Side-chain replacements in a nanobody designed against a GIY-YIG domain protein

The target is a bacterial GIY-YIG domain-containing protein.

Target sequence: MDKHYVYIVKCKDDSLYTGYAKNVEQRVAKHNKGLGAKYTKVRRPVVLVYQEVYETKSEALKREYQIKQYSRNKKLALIKEG

Starting nanobody, numbered sequentially like the target: QVQLQESGGGLVQAGGSLRLSCTASGRTSSIFPMGWFRQAPGKEREFVATVILINGYTDYADSVKGRFTISRDNAKNTVYLQMNSLKPEDTAVYYCAARAAEVPGSSYVYRYWGQGTQVTVSS

Co-folded model of the target and the binder:
Amino acid sequence: MDKHYVYIVKCKDDSLYTGYAKNVEQRVAKHNKGLGAKYTKVRRPVVLVYQEVYETKSEALKREYQIKQYSRNKKLALIKEG
Amino acid sequence: QVQLQESGGGLVQAGGSLRLSCTASGRTSSIFPMGWFRQAPGKEREFVATVILINGYTDYADSVKGRFTISRDNAKNTVYLQMNSLKPEDTAVYYCAARAAEVPGSSYVYRYWGQGTQVTVSS
């Protein structure tokens, strides 16, 4: 079964970036090569600090959208405690 | 399934140190972070520390920063909590917990918990 991930990386400037990937390790590597997103390109290096897994792309994308709406403090709480 | 077993709790005087251990068994490759929570009598369980096993990223509750250190030994599937400069308010049952990276869920919940180990800090 394909697995679908929502993840958060912490950037060099301590900002948080939320994304979707089927392979988080490869996606984080892509961010660190400057080939991921405009936001992370100028804020490298980034480090993986959180991930969730879903059985469908639809579930993962819905969750990604939800997490992107969180405040920084709510994202930090998610990373620490869930 | 993942099973977690804590050890290292006990009685210690204020200012002292203890080292807690938590060993994971079962489907340990599915664990993303492991960490520690604590619960004092009559209080809600609170976060203490976590470490992400694959990259070593750590996080701590503000109340323990500078006094507690979480570390990992991936070869033994074990995490440690080194607790220094202990205070009576650190008295609690300490629980090891793990989040499953490979188990689908909407809640990002710590799914696996140990039985707990008592830490008592006397004045």
């Amino acid at each position: 079964m394909d697995k679908h991930y929502v993840y958060i990386v912490k950037c060099k400037d301590d900002s948080l970036y939320t994304g979707y990937a089927k392979n988080v390790e490869q996606r984080v590597a892509k961010h660190n090569k400057g080939l991921g997103a405009k936001y992370t390109k100028v804020r490298r290096p980034v480090v993986l600090v959180y991930q969730e897994v879903y059985e469908t792309k639809s579930e993962a994308l819905k969750r990604e959208y939800q997490i992107k709406q969180y405040s920084r403090n709510k994202k930090l709480a998610l990373i620490k405690e869930g | 399934q993942v099973q977690l077993q804590e050890s290292g709790g006990g009685l210690v005087q204020a200012g002292g140190s203890l080292r807690l251990s938590c060993t994971a068994s079962g489907r340990t490759s599915s664990i993303f972070p492991m960490g520690w929570f604590r619960q004092a009598p009559g209080k809600e369980r609170e976060f203490v520390a976590t470490v992400i096993l694959i990259n070593g990223y750590t996080d701590y509750a503000d109340s323990v920063k500078g006094r507690f250190t979480i570390s990992r030994d991936n070869a033994k599937n074990t995490v440690y909590l080194q607790m220094n400069s202990l205070k009576p308010e650190d008295t609690a049952v300490y629980y090891c917990a793990a989040r499953a990276a490979e188990v689908p869920g909407s809640s990002y919940v710590y799914r696996y918990w140990g039985q707990g180990t008592q830490v008592t800090v006397s004045s």

All structures and effects described here are computed predictions, and no binding has been measured.

The first variant of the nanobody has tryptophan in place of Tyr57 and proline in place of Ser107. The predicted effect is strongly negative. In the parent, CDR2 residue Tyr57 hydrogen-bonds to target Lys10 and touches Val49, while Ser107 in CDR3 has no stable partner. The variant cannot be placed reliably on the target, perhaps because proline restricts the loop's backbone.

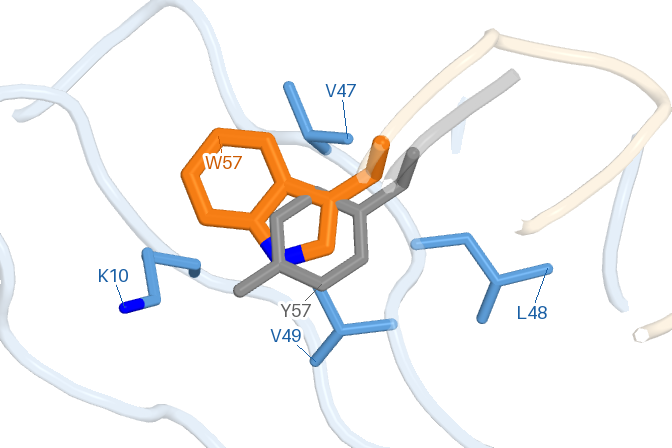
Tryptophan in place of Tyr57 near target Lys10 and Val49, with the old side chain gray, the new one orange and target residues blue. The close-ups each come from a single predicted structure, whose polar contacts are dashed; a bond that most other predictions lack is treated as absent in the text.

Valine in place of Ile52, together with tryptophan in place of Tyr110, is computed to be favorable. The shorter valine keeps the CDR2 contact with target Val49. In CDR3, Trp110 lies against target Glu81, as tyrosine does, and adds a hydrogen bond to the Lys80 backbone. Either replacement could be responsible, and this variant becomes the parent.

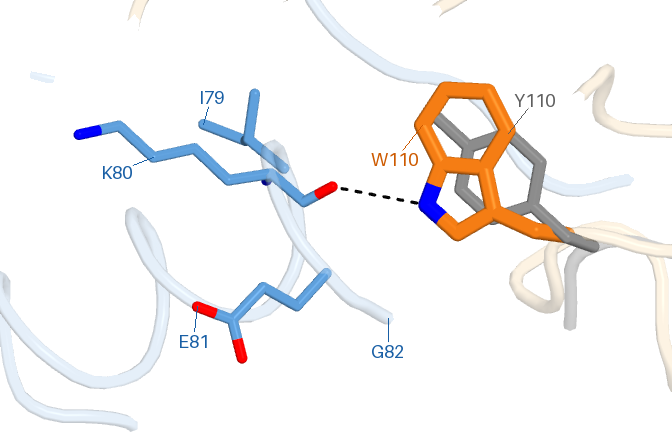
Tryptophan in place of Tyr110, with target Ile79 through Gly82.

Leucine in place of Phe32 and aspartate in place of Tyr108 are expected to hurt badly. The parent's Phe32, in CDR1, covers the target strand from Leu48 to Gln51, and its Tyr108, in CDR3, rests against Tyr50 and Glu52. No dependable complex emerges without these rings, and aspartate may also be repelled by target Glu52.

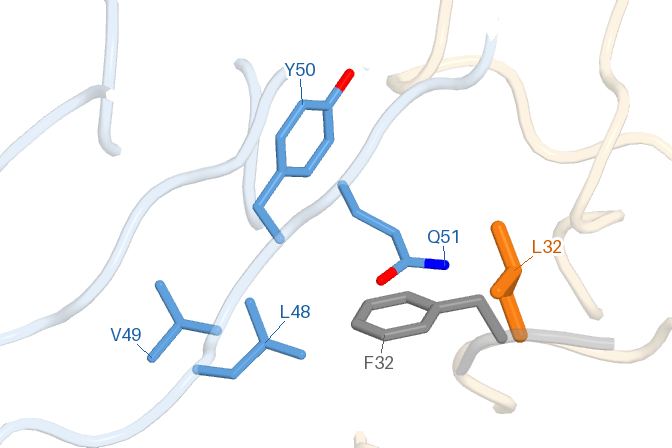
Leucine in place of Phe32, overlaid on the parent's pose beside target Leu48 through Gln51.

Tryptophan in place of Tyr57, now with serine in place of Ala101, is expected to help. Trp57 gives up the contact with target Lys10, keeps Val47 and Val49, and reaches Ile79, a nonpolar patch that plausibly suits the larger ring. Ser101 in CDR3, like alanine, only grazes the target. Both replacements are carried forward. Tryptophan is evidently acceptable here, which casts suspicion on the first variant's proline, although the parents differ.

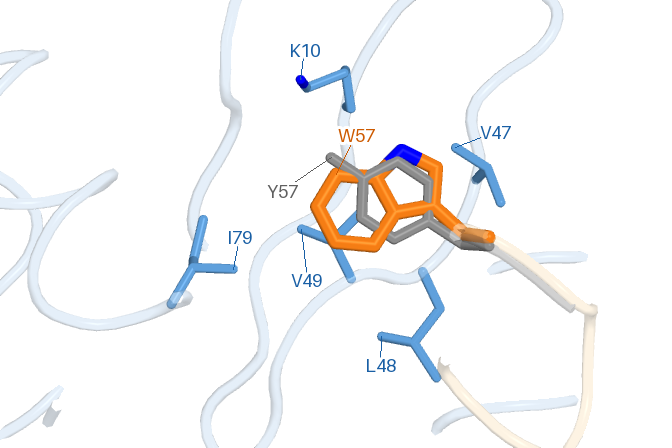
Tryptophan in place of Tyr57, with target Lys10, Val47, Val49 and Ile79.

With tyrosine back in place of both Trp57 and Trp110, the predicted effect is strongly negative. Tyr57 regains its hydrogen bond to target Lys10 but loses Ile79. Tyr110 touches target Glu81 and keeps the bond to the Lys80 backbone, so that bond does not require tryptophan. At least one tryptophan appears important, possibly for the surface it buries.

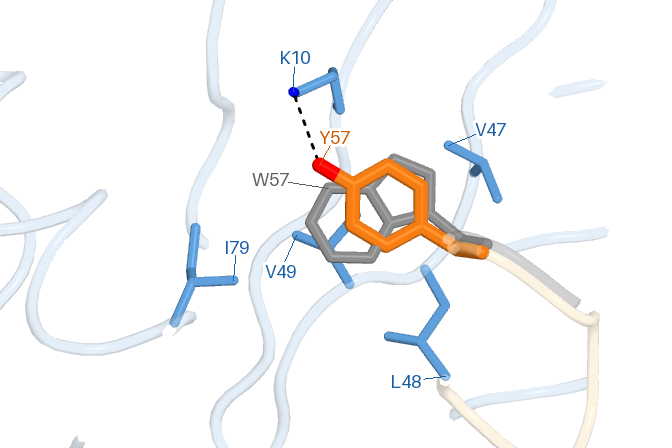
Tyrosine in place of Trp57, with target Lys10, Val47, Val49 and Ile79.

Valine in place of Asn55 and leucine in place of Tyr108 are computed to be very unfavorable. The parent's Asn55, in CDR2, touches target Val47 and hydrogen-bonds to the Leu48 backbone. Valine has no polar group to offer, and leucine lacks a flat face for target Tyr50. The variant's position on the target is uncertain.

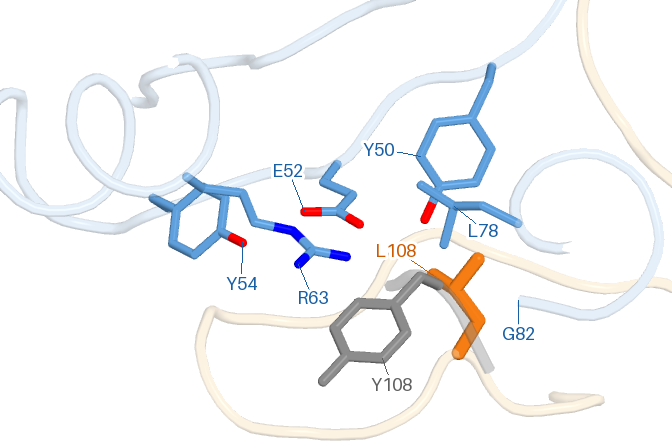
Leucine in place of Tyr108, with target Tyr50, Glu52 and nearby residues.

A variant with tyrosine in place of Asn55 and asparagine in place of Trp57 is expected to hurt greatly. No trustworthy binding mode is predicted. The swap may crowd the site beside target Leu48 while leaving a small polar group to cover Val47, Val49 and Ile79.

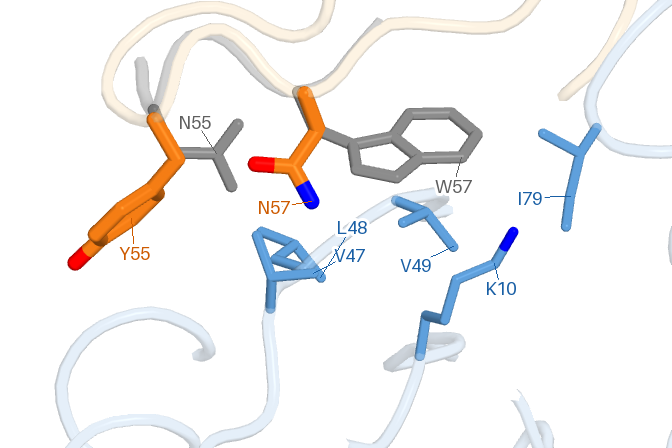
Tyrosine in place of Asn55 and asparagine in place of Trp57, overlaid on the parent's pose near target Val47 through Val49 and Ile79.

For glycine in place of Phe32 with threonine in place of Ser101, the predicted effect is sharply negative. The complex is poorly defined. Since the parent's Ser101 only skims target Tyr5, Gln51 and Val53, the likelier cause is removal of the ring covering Leu48 through Gln51.

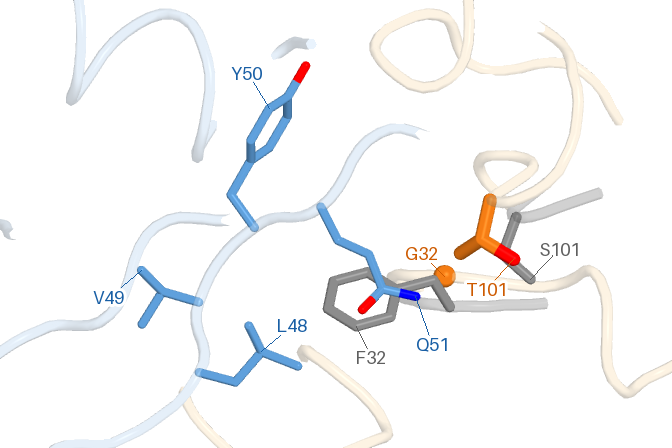
Glycine in place of Phe32, from the variant with threonine in place of Ser101, beside target Leu48 through Gln51.

Serine in place of Asn55 and leucine in place of Val103 are computed to be highly unfavorable. Serine preserves the hydrogen bond to the target's Leu48 backbone but loses Val47, and CDR3 residue 103 remains marginal to target Val53. Elsewhere, binder Arg99 parts from target Tyr50 and binder Pro104 from Tyr54, suggesting a shifted CDR3. A new salt bridge from binder Asp59 to target Lys80 does not compensate.

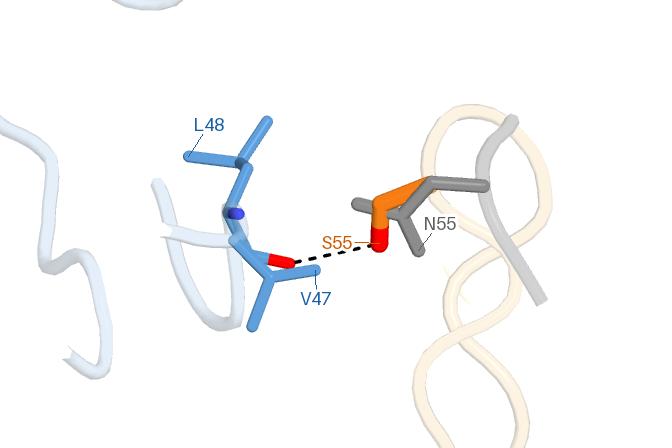
Serine in place of Asn55, with target Val47 and Leu48.

Leucine in place of Pro104 and alanine in place of Gly105 are expected to hurt severely. In the parent's CDR3, proline nestles against target Val53, Tyr54 and Glu55, and glycine forms a backbone-to-backbone hydrogen bond with Val53. The variant finds no convincing placement, possibly because this pairing needs proline's rigidity or the backbone angles open to glycine.

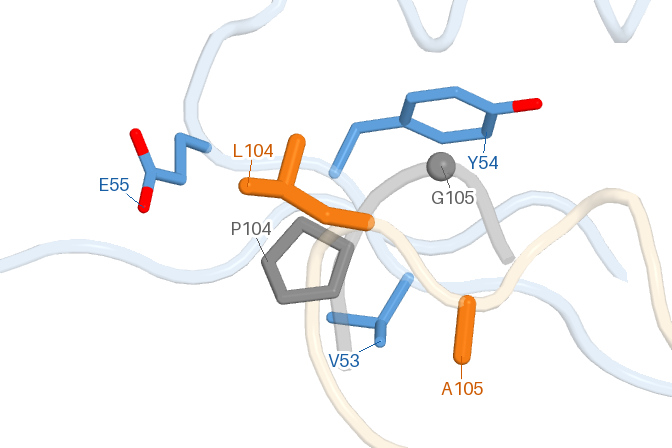
Leucine in place of Pro104 and alanine in place of Gly105, with target Val53 through Glu55.

Glutamine in place of Arg99, with lysine in place of Ser107, has a large negative predicted effect. The parent's Arg99 lies along target Tyr50 and hydrogen-bonds to the backbone of Leu78 and Ile79, while its Ser107 now bonds to the Val53 backbone. Neither new residue holds a lasting contact. Glutamine may be too short to bridge its site, and lysine too long for the serine's.

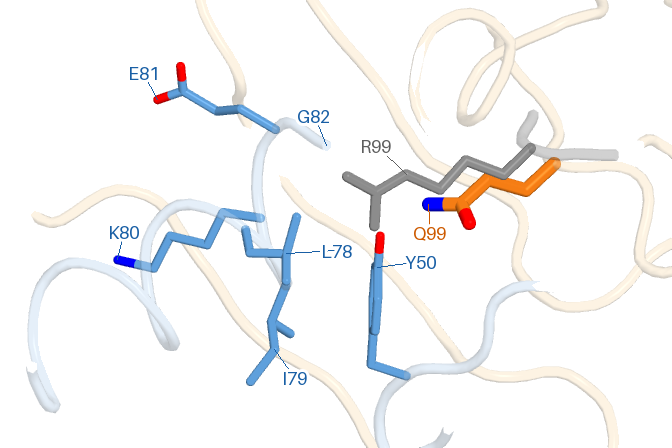
Glutamine in place of Arg99, with target Tyr50 and Leu78 through Gly82.

Tyrosine in place of Ser107 and phenylalanine in place of Tyr108 are computed to be strongly unfavorable. Tyr107 meets target Glu52 and Tyr54, and Phe108 trades Tyr50 for Arg63. Despite gains elsewhere, the hydrogen bonds from binder positions 105 and 107 to the target's Val53 backbone disappear. The added bulk may push the loop off the strand.

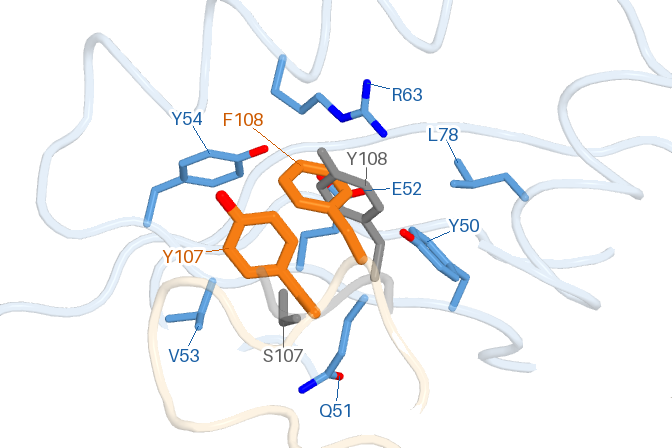
Tyrosine in place of Ser107 and phenylalanine in place of Tyr108, with target Tyr50 through Tyr54 and Arg63.

Threonine in place of Phe32 and histidine in place of Tyr108 are expected to hurt greatly. His108 retains target Tyr50 and Glu52, whereas Thr32 keeps no consistent hold on Leu48 through Gln51. The contacts thus implicate the missing phenyl ring, without clearing histidine.

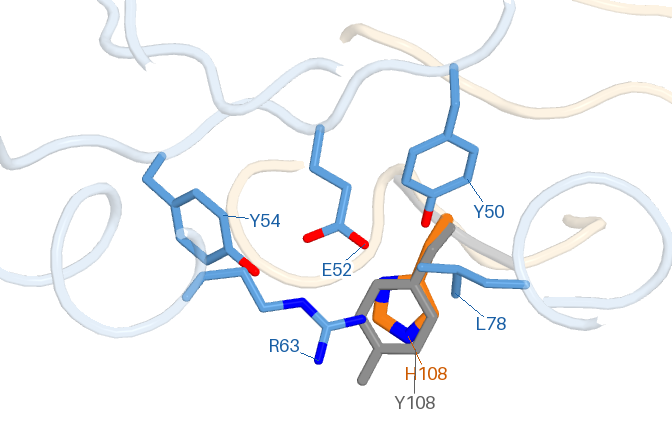
Histidine in place of Tyr108, with target Tyr50, Glu52 and nearby residues.

The predicted effect of glutamate in place of Arg99 and alanine in place of Ser107 is strongly negative. No reliable arrangement of the two proteins results. Neither new side chain can normally donate a hydrogen bond, which probably leaves backbone groups of target Leu78, Ile79 and Val53 short of partners.

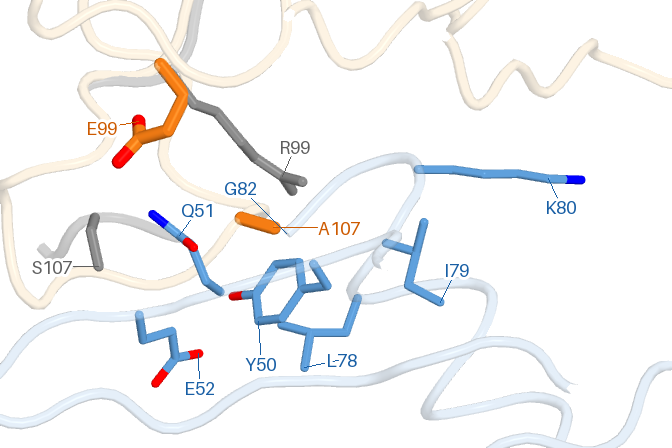
Glutamate in place of Arg99 and alanine in place of Ser107, overlaid on the parent's pose near target Tyr50 through Glu52, Leu78 and Ile79.

Lysine in place of Ser101 and aspartate in place of Gly105 are computed to be very unfavorable. The variant's placement is unresolved, so contacts cannot explain the result. A side chain at binder position 105 may obstruct the close approach to the target's Val53 backbone.

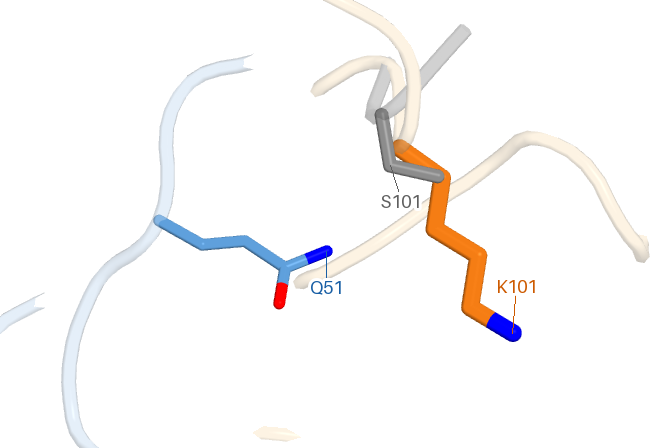
Lysine in place of Ser101, overlaid on the parent's pose beside target Gln51.

Tyrosine in place of Phe32, with histidine in place of Tyr108, is expected to hurt badly. Tyr32 keeps target Leu48, Tyr50 and Gln51 but loses Val49, and His108 keeps Glu52 but loses Tyr50. Aromatic character alone seems insufficient for this pair of positions.

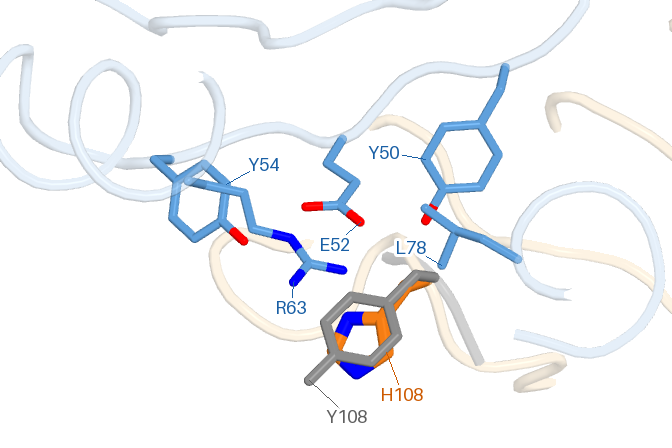
Histidine in place of Tyr108, from the variant containing Tyr32, with target Tyr50, Glu52 and nearby residues.

The best design is the fourth variant, carrying Val52, Trp57, Ser101 and Trp110. It is computed to be far more favorable than the start, with moderate confidence in its interface.

Final sequence: QVQLQESGGGLVQAGGSLRLSCTASGRTSSIFPMGWFRQAPGKEREFVATVVLINGWTDYADSVKGRFTISRDNAKNTVYLQMNSLKPEDTAVYYCAARASEVPGSSYVWRYWGQGTQVTVSS

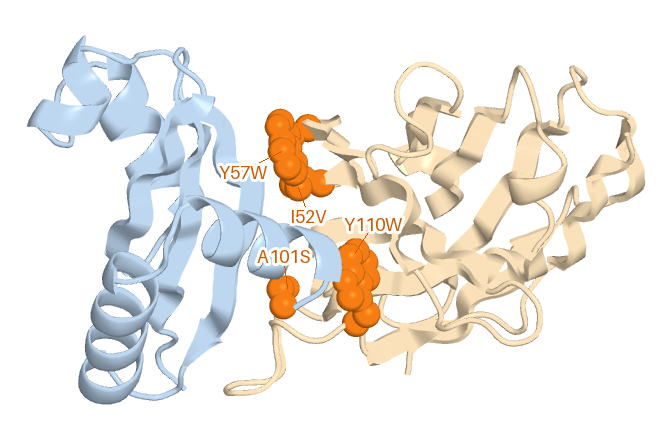
The final complex, with the target pale blue, the nanobody pale orange and side chains that differ from the start shown as orange spheres.

The predictions favor a binder that covers the target's strand from Val47 to Tyr54 and reaches its C-terminal helix. Because replacements come in pairs, individual preferences remain inferences. The favored binder rings are Phe32 over target Leu48 through Gln51, Trp57 on the nonpolar Val47, Val49 and Ile79, Tyr108 against Tyr50 and Glu52, and Trp110 beside Lys80. Binder Val52 suffices against target Val49, and the untested framework Phe47 meets target Lys80 and Glu81.

The favored polar contacts go to the target's backbone: a compact amide at binder position 55 for Leu48, a long arginine at 99 for Leu78 and Ile79, and Gly105 and Ser107, following Pro104, for Val53. The predictions argue against shrinking the rings, adding bulk or charge at binder positions 105 and 107, and removing the positive charge at 99.